# Side-chain changes in a nanobody designed against a MoaD family protein

The target is a MoaD family protein from Actinomycetes, a member of a group of small sulfur carriers with a ubiquitin-like fold. The site is a largely polar helical surface together with its neighboring loops.

Target sequence: MAIEVRIPTILRTYTDGQKAVEGTGATIGELFADLESRHNGIQERLVDGGELRRFVNVYLNDEDVRFLDGISTKVSDGDSVTILPAVAGGMR

Starting nanobody (VHH) sequence: QVQLQESGGGLVQPGGSLRLSCAASGLIGRILVMSWYRQAPGKERELVATTNSIANTIQYADSVKGRFTISRDNAKNTVSLQMNSLKPEDTAVYYCNLILLSGTKLYSYWGQGTQVTVSS

Computed backbone of the complex, before any changes:
């Protein structure tokens, strides 16, 4: 089971500079835990207080997971997950 | 809330062995990843060993391969680190880390640390 995870530039220090890495899991949460075991330190940049950080956007095949089930959003083999920073420097 | 308690540290001569244990208690959800880290004086914390139940994999730092063995007991929510052929450079505070799901939330918890000193 392999899920492609696309990494924003600001987090590539955790992936040895890779723009995309592979992970596994049945949900976004499991996927992030799997990523942490492979890329030490990345989970705390994505999750705070058990939930996605406010300034981190996560897309499952172009859908923002906040409009799905967030951390509990189910994922499948062959899916693509994109991590992007929220709009930095903007107030809203 | 989850509490972690490490045990098994101590003073040992080079070439000796120690077994560290980390027990999790409290409102434990589903434990996904259990890891051991260490931090020597004046150095950054480093990953020593990890067991990943999602990918069913175990990984070790190169410096401990063949000498350390990580194991977990899911029924007791315990992870252990068997450390053989200990060297002075293994001297550090060893920390247990758990990543778990509780309900819909993903948490990471750290223990307080246990000192391992390898000295003649």
């Amino acid at each position: 089971m392999a899920i492609e995870v696309r990494i924003p530039t600001i987090l590539r220090t955790y992936t040895d500079g890779q723009k995309a890495v592979e992970g596994t899991g049945a949900t976004i949460g499991e996927l992030f835990a799997d990523l942490e075991s492979r890329h030490n330190g990345i989970q705390e940049r994505l999750v705070d207080g058990g939930e996605l950080r406010r300034f981190v956007n996560v897309y499952l095949n172009d859908e923002d997971v906040r409009f799905l089930d967030g951390i509990s959003t189910k994922v499948s083999d062959g899916d693509s997950v994109t991590i992007l920073p929220a709009v930095a420097g903007g107030m809203r | 809330q989850v509490q972690l308690q490490e045990s098994g540290g101590g003073l040992v001569q080079p070439g000796g062995s120690l077994r560290l244990s980390c027990a999790a208690s409290g409102l434990i959800g589903r434990i996904l990843v259990m890891s051991w880290y260490r931090q020597a004086p004046g150095k950054e914390r480093e990953l020593v060993a990890t067991t990943n139940s999602i990918a069913n994999t175990i990984q070790y730092a190169d410096s401990v391969k063949g000498r350390f063995t990580i194991s977990r007991d899911n029924a007791k929510n315990t992870v252990s680190l068997q450390m053989n052929s200990l060297k002075p450079e293994d001297t550090a505070v060893y920390y247990c880390n758990l990543i778990l799901l509780s309900g819909t939330k993903l948490y990471s918890y750290w223990g307080q640390g246990t000192q391992v000193t390898v000295s003649s």

All structures and binding effects described here are computed, and none has been checked by experiment. Residues are numbered sequentially along each chain, without an antibody numbering scheme.

In the starting model, CDR1 and CDR2 of the binder meet the target helix bearing Glu30, Ala33, Asp34 and Ser37, while CDR3 reaches from that helix to the target loop containing Gly50 and Glu51. Each candidate is made from, and compared with, the best design so far, called the parent.

## 1. A55T

The change A55T in CDR2 gives a much lower predicted affinity. Binder Ala55 only grazes target Thr24, Asp34 and Arg38, yet with threonine the nanobody cannot be placed reliably. Threonine branches at its β-carbon, next to the backbone, which may suit this loop poorly. The starting design remains the parent.

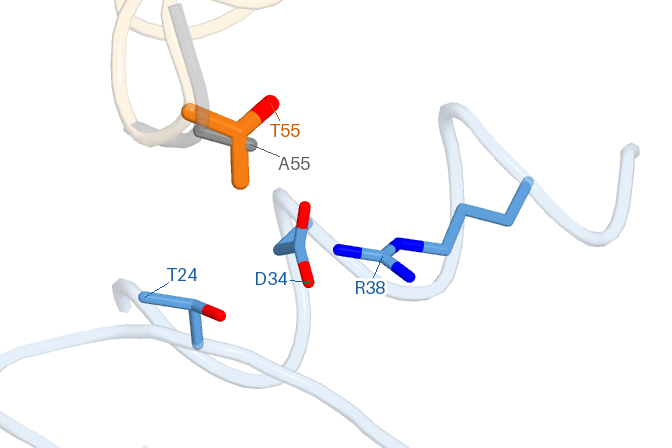
A55T near target Thr24, Asp34 and Arg38, with the old side chain in gray, the new one in orange and target residues in blue. Dashes in these pictures mark polar contacts in a single prediction; the text goes by what most predictions agree on, which may be fewer bonds.

## 2. I54R/L101V

Together, I54R and L101V are predicted to be severely damaging. In the parent, Ile54 of CDR2 rests against target Thr24, Glu30, Ala33 and Asp34, whereas Leu101 of CDR3 is peripheral. No dependable complex emerges. Arginine may fit the isoleucine's niche badly despite the nearby acids, but the two changes cannot be separated.

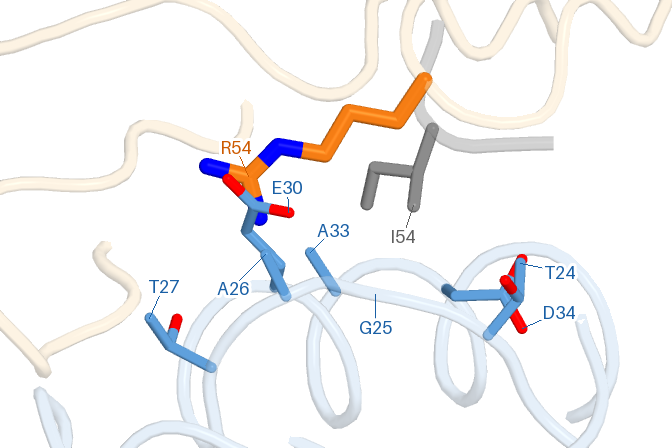
I54R superposed on the parent's pose, with target residues including Thr24, Glu30, Ala33 and Asp34.

## 3. I99K

Predicted affinity is far lower with I99K in CDR3. Binder Ile99 lies against target Ala33, Glu36 and Gln43, and the lysine variant has no well-defined binding mode. Any attraction to target Glu36 apparently fails to repay the loss of a compact hydrophobic side chain and the cost of partly burying a charge.

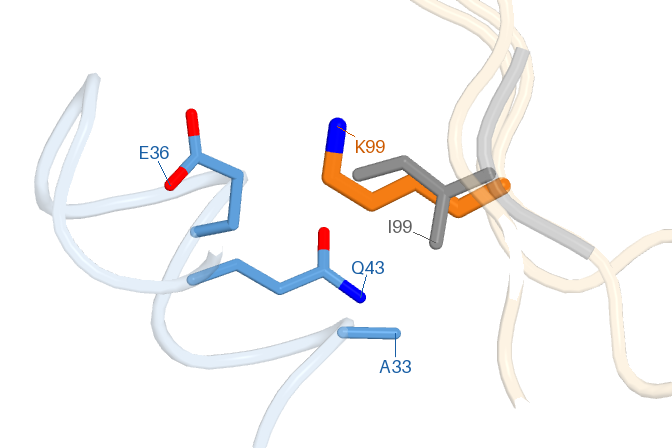
I99K beside target Ala33, Glu36 and Gln43.

## 4. R30K

R30K, in CDR1, is predicted to be advantageous. Binder Arg30 forms a salt bridge with target Glu30, and lysine preserves it. The smaller charged group may be easier to accommodate, although the contacts themselves do not explain the gain. This candidate becomes the parent.

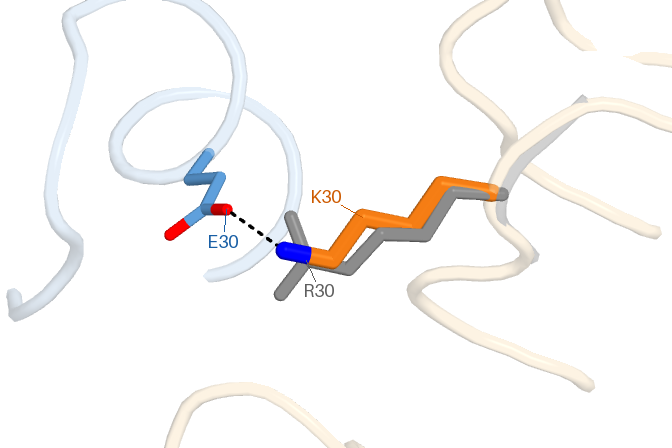
R30K opposite target Glu30.

## 5. A55T

Introduced into the Lys30 parent, A55T again leaves predicted affinity much lower. This time the complex can be modeled, and binder Thr55 sits against target Thr24, which alanine only brushes. Closer contact therefore need not mean a better design; an unfavorable effect on the CDR2 backbone could outweigh it.

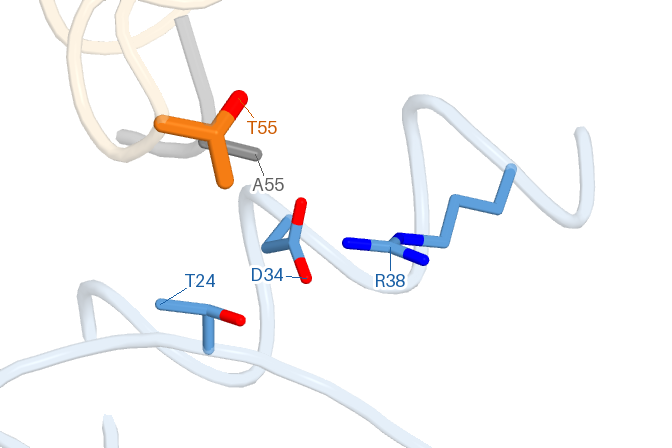
A55T with target Thr24, Asp34 and Arg38.

## 6. L32P/A55T

The pair L32P/A55T is predicted to be highly damaging. Leu32 of CDR1 covers target Glu30 and Ala33 in the parent, and the variant finds no reliable placement. Proline shortens the side chain and restricts the backbone, but A55T alone already causes a large predicted loss, so the share due to proline is unknown.

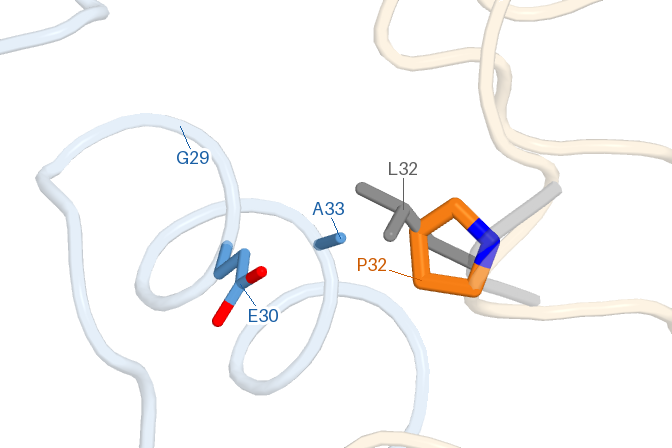
L32P near target Gly29, Glu30 and Ala33.

## 7. L32N/I99G

With L32N/I99G, predicted affinity falls sharply. Binder Leu32 and Ile99 converge on target Ala33 from CDR1 and CDR3. Making the first polar and removing the side chain of the second probably strips away much of the hydrophobic cover on the helix, and the bound arrangement becomes uncertain.

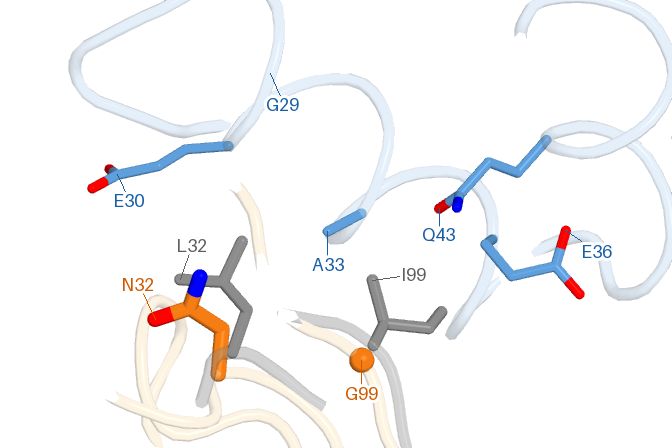
L32N/I99G overlaid on the parent's pose, with target Gly29, Glu30, Ala33, Glu36 and Gln43.

## 8. K105R

The CDR3 change K105R has a much lower predicted affinity than the parent. Binder Lys105 lies along target Gly50 and Glu51 and forms a salt bridge with the latter. Arginine keeps these interactions and adds a hydrogen bond to the backbone of target Gly49. The contacts thus do not account for the loss, but conserving the charge is evidently not enough.

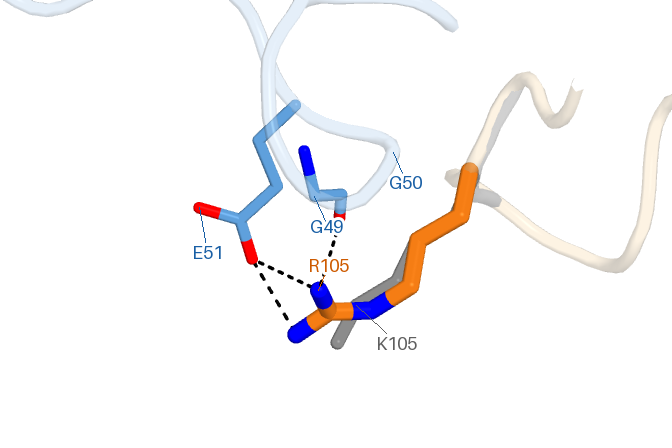
K105R alongside target Gly49, Gly50 and Glu51.

## 9. L32N/I54S

Combining L32N with I54S is predicted to do substantial damage. Both original binder residues press on target Glu30 and Ala33, and without them no credible complex is obtained. Smaller or more polar side chains plausibly cover the nonpolar parts of the helix less well, though neither change is tested alone.

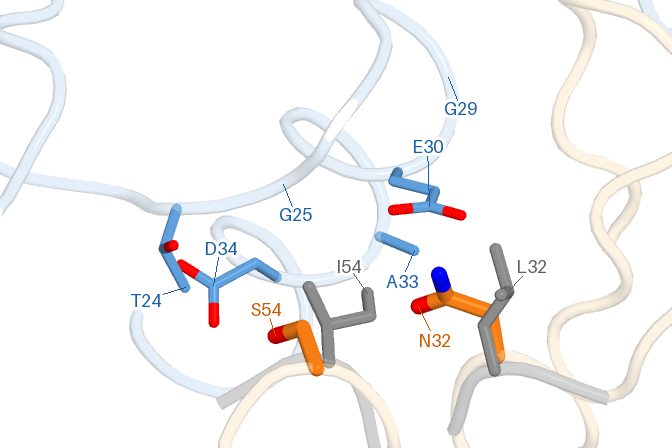
L32N/I54S placed on the parent's pose, with target residues including Thr24, Glu30, Ala33 and Asp34.

## 10. V33Y

V33Y in CDR1 lowers predicted affinity greatly. Binder Val33 fits against target Ala33 and Ser37, a helical turn apart, while the tyrosine variant has no settled position on the target. The likely cause is a lack of room for an aromatic ring so close to the helix.

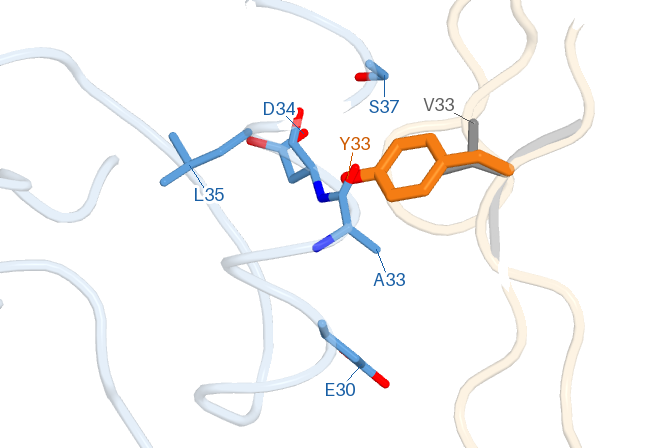
V33Y superposed on the parent's pose, with target residues including Ala33, Asp34 and Ser37.

## 11. I54L

The change I54L is predicted to be strongly damaging. The fit of binder Ile54 against target Thr24, Glu30, Ala33 and Asp34 gives way to an ill-defined complex. Because leucine matches isoleucine in size and is similarly hydrophobic, the result suggests that this position depends on side-chain shape.

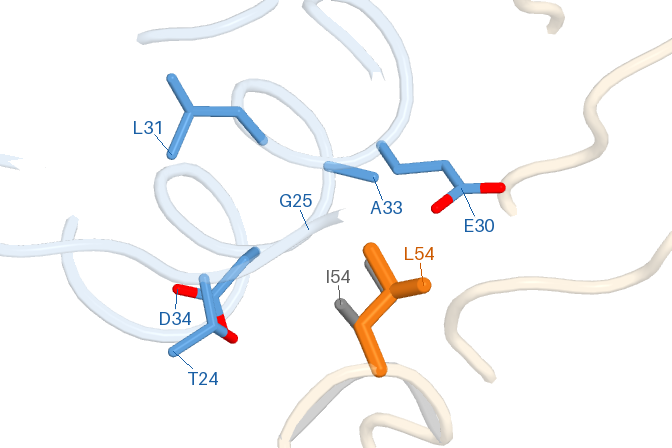
I54L among target residues including Thr24, Glu30, Ala33 and Asp34.

## 12. L106T/Y107N

Predicted affinity is far lower for L106T/Y107N in CDR3. Binder Leu106 contacts target Gly29 and Gln43 and shares a main-chain hydrogen bond with target Gly50, on which binder Tyr107 also rests. The variant cannot be positioned with confidence. Its shorter, polar side chains may provide too little packing to support the backbone pairing.

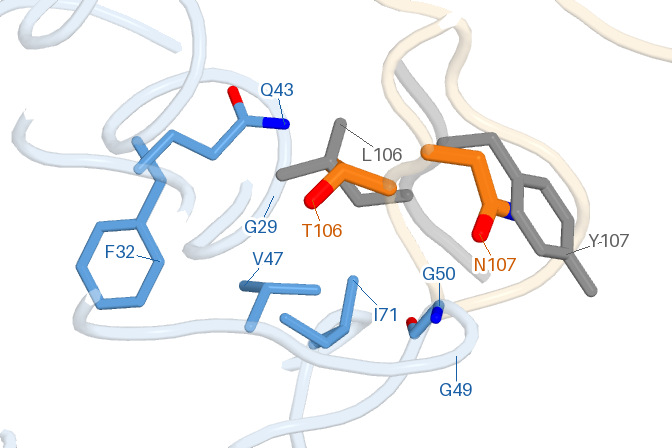
L106T/Y107N overlaid on the parent's pose, with target residues including Gly29, Gln43 and Gly50.

## 13. T104I

T104I, also in CDR3, is predicted to be very damaging. Binder Thr104 makes only glancing contact with target Gly50, Ile71 and Ser72, yet isoleucine leaves the binding mode unresolved. Such slight contacts offer no clear explanation; the hydroxyl may matter for the shape or solvation of the loop.

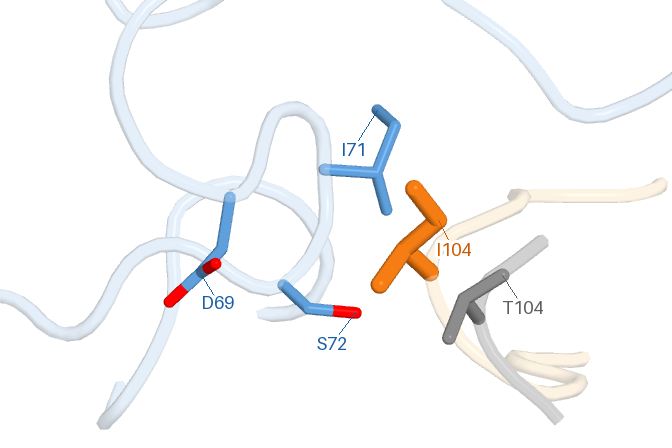
T104I placed on the parent's pose, near target Asp69, Ile71 and Ser72.

## 14. K105N/L106E

The candidate K105N/L106E shows a steep drop in predicted affinity. Asparagine lacks the charge that pairs binder Lys105 with target Glu51, and glutamate puts an acid where binder Leu106 meets target Gly29 and Gln43. No trustworthy complex results. Lost packing and repulsion from this acidic surface could both contribute.

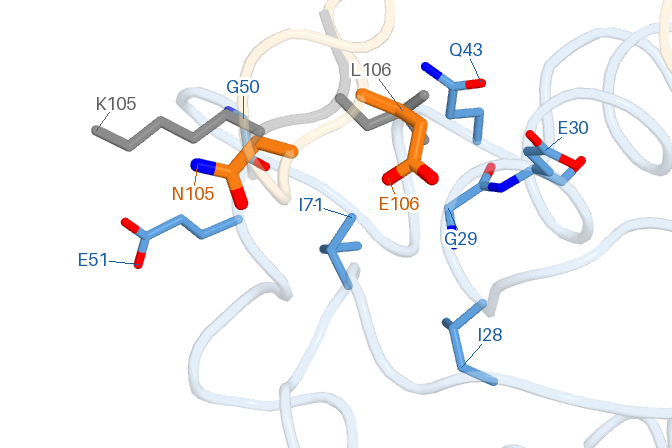
K105N/L106E superposed on the parent's pose, with target residues including Gly29, Gln43, Gly50 and Glu51.

## 15. V33S/I99F

For V33S/I99F, predicted affinity is much lower. Binder Val33 and Ile99 both adjoin target Ala33 in the parent, whereas the variant's orientation is uncertain. Serine may leave a gap and phenylalanine may crowd the helix, but their separate effects are unknown.

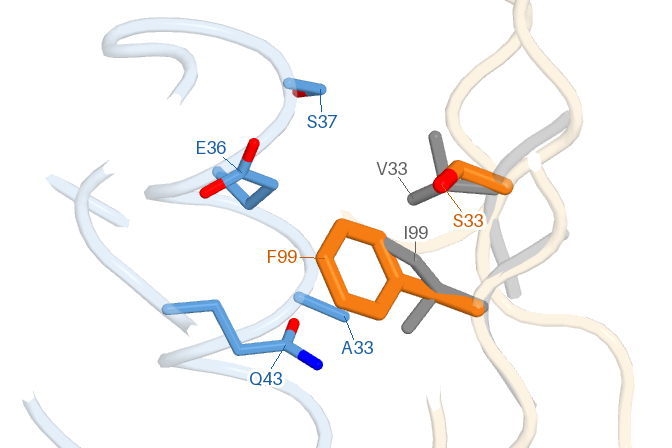
V33S/I99F overlaid on the parent's pose, with target Ala33, Glu36, Ser37 and Gln43.

## 16. L101I

Predicted affinity is higher with L101I in CDR3. Binder Leu101 only skims target Gly29, Glu30 and Ile71, whereas isoleucine settles against Gly29. Glycine leaves the helix backbone exposed, and branching nearer the binder's main chain probably brings nonpolar surface closer to it. This candidate, carrying R30K/L101I, becomes the parent.

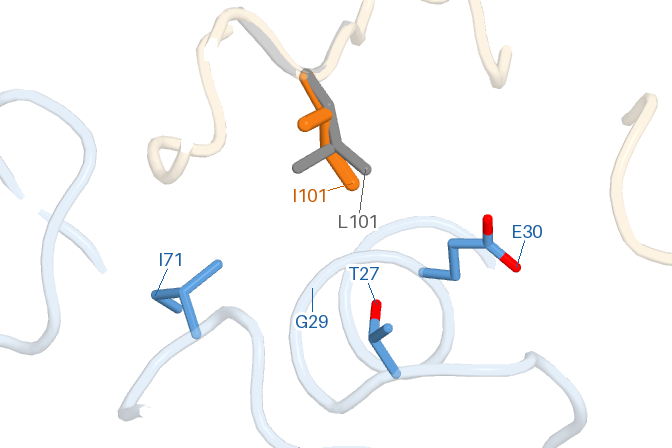
L101I near target Thr27, Gly29, Glu30 and Ile71.

## 17. T50N/A55S

The CDR2 pair T50N/A55S is predicted to be advantageous. Binder Thr50 hardly reaches target Ser37, but Asn50 hydrogen-bonds to its backbone, and the unchanged binder Gln59 now does so too. Binder Ser55, like alanine, stays at the fringe of target Thr24, Asp34 and Arg38. The new hydrogen bonds are a plausible source of the gain, although neither change is isolated. Both are carried into the new parent.

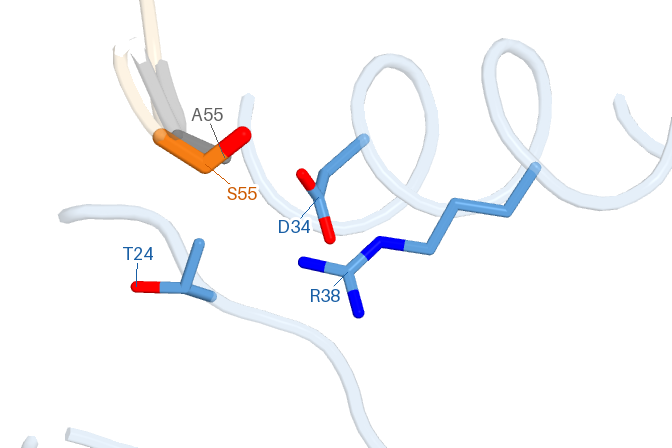
A55S beside target Thr24, Asp34 and Arg38.

## 18. L106V

L106V is predicted to be severely damaging. Valine still touches target Gly29 but loses the leucine's contact with target Gln43 and its main-chain hydrogen bond to target Gly50. Elsewhere, binder Lys30 loses its salt bridge to target Glu30, and binder Ile101 its packing against Gly29. The reach of leucine thus appears to help seat both CDR3 and CDR1.

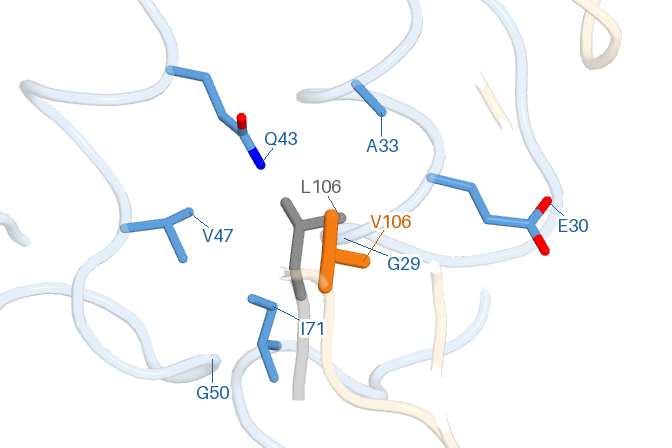
L106V among target residues including Gly29, Glu30, Gln43 and Gly50.

## 19. S55N

S55N is predicted to be tolerated, with affinity about level with the parent's. Binder Asn55 hydrogen-bonds to target Thr24 and Asp34, which serine scarcely contacts. These bonds may only repay the cost of taking polar groups out of water. The parent keeps Ser55.

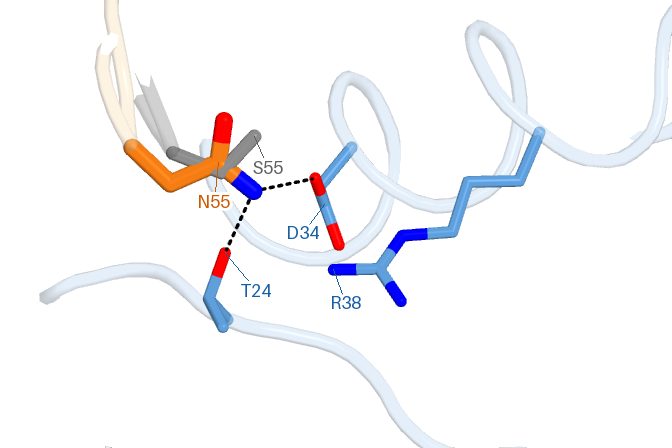
S55N with target Thr24, Asp34 and Arg38.

## The resulting design

The best design is candidate 17, which carries R30K/T50N/A55S/L101I. Its predicted affinity is much higher than that of the starting nanobody, and its interface is modeled with confidence. Most original contacts persist, although target Asn40 now meets framework Leu47 of the binder in place of Tyr37.

Final sequence: QVQLQESGGGLVQPGGSLRLSCAASGLIGKILVMSWYRQAPGKERELVANTNSISNTIQYADSVKGRFTISRDNAKNTVSLQMNSLKPEDTAVYYCNLILISGTKLYSYWGQGTQVTVSS

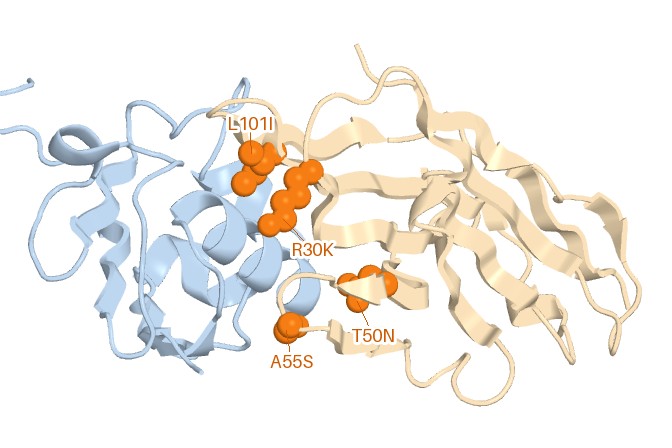
The whole final complex, with the target in pale blue, the binder in pale orange and the side chains that differ from the start as orange spheres.

## What this target wants from a binder

The predictions favor closely fitted aliphatic side chains around target Ala33, supplied by binder Leu32, Val33, Ile54 and Ile99. Single changes argue against an aromatic ring at binder position 33, a positive charge at 99 and even leucine at 54. The case for Leu32 is less direct, since it is only changed in pairs. Near target Gly29, the models prefer isoleucine at binder position 101 and leucine at 106, whose backbone pairs with target Gly50. Shape appears to matter as much as hydrophobicity.

Around this core, the predictions favor lysine over arginine at binder positions 30 and 105, opposite target Glu30 and Glu51. Amide side chains suit the polar end of the helix: binder Asn52 bonds to target Asp34 and Ser37, while binder Asn50 and Gln59 engage the Ser37 backbone.

At the margin, binder position 55 accommodates alanine and, alongside Asn50, serine or asparagine, which suggests that threonine is disfavored for its branching more than its size. Binder position 104 is predicted to do much better with threonine than with isoleucine. Overall, the predictions favor keeping the aliphatic core intact, avoiding polar, charged or bulky replacements within it, and surrounding it with lysine salt bridges and amide hydrogen bonds.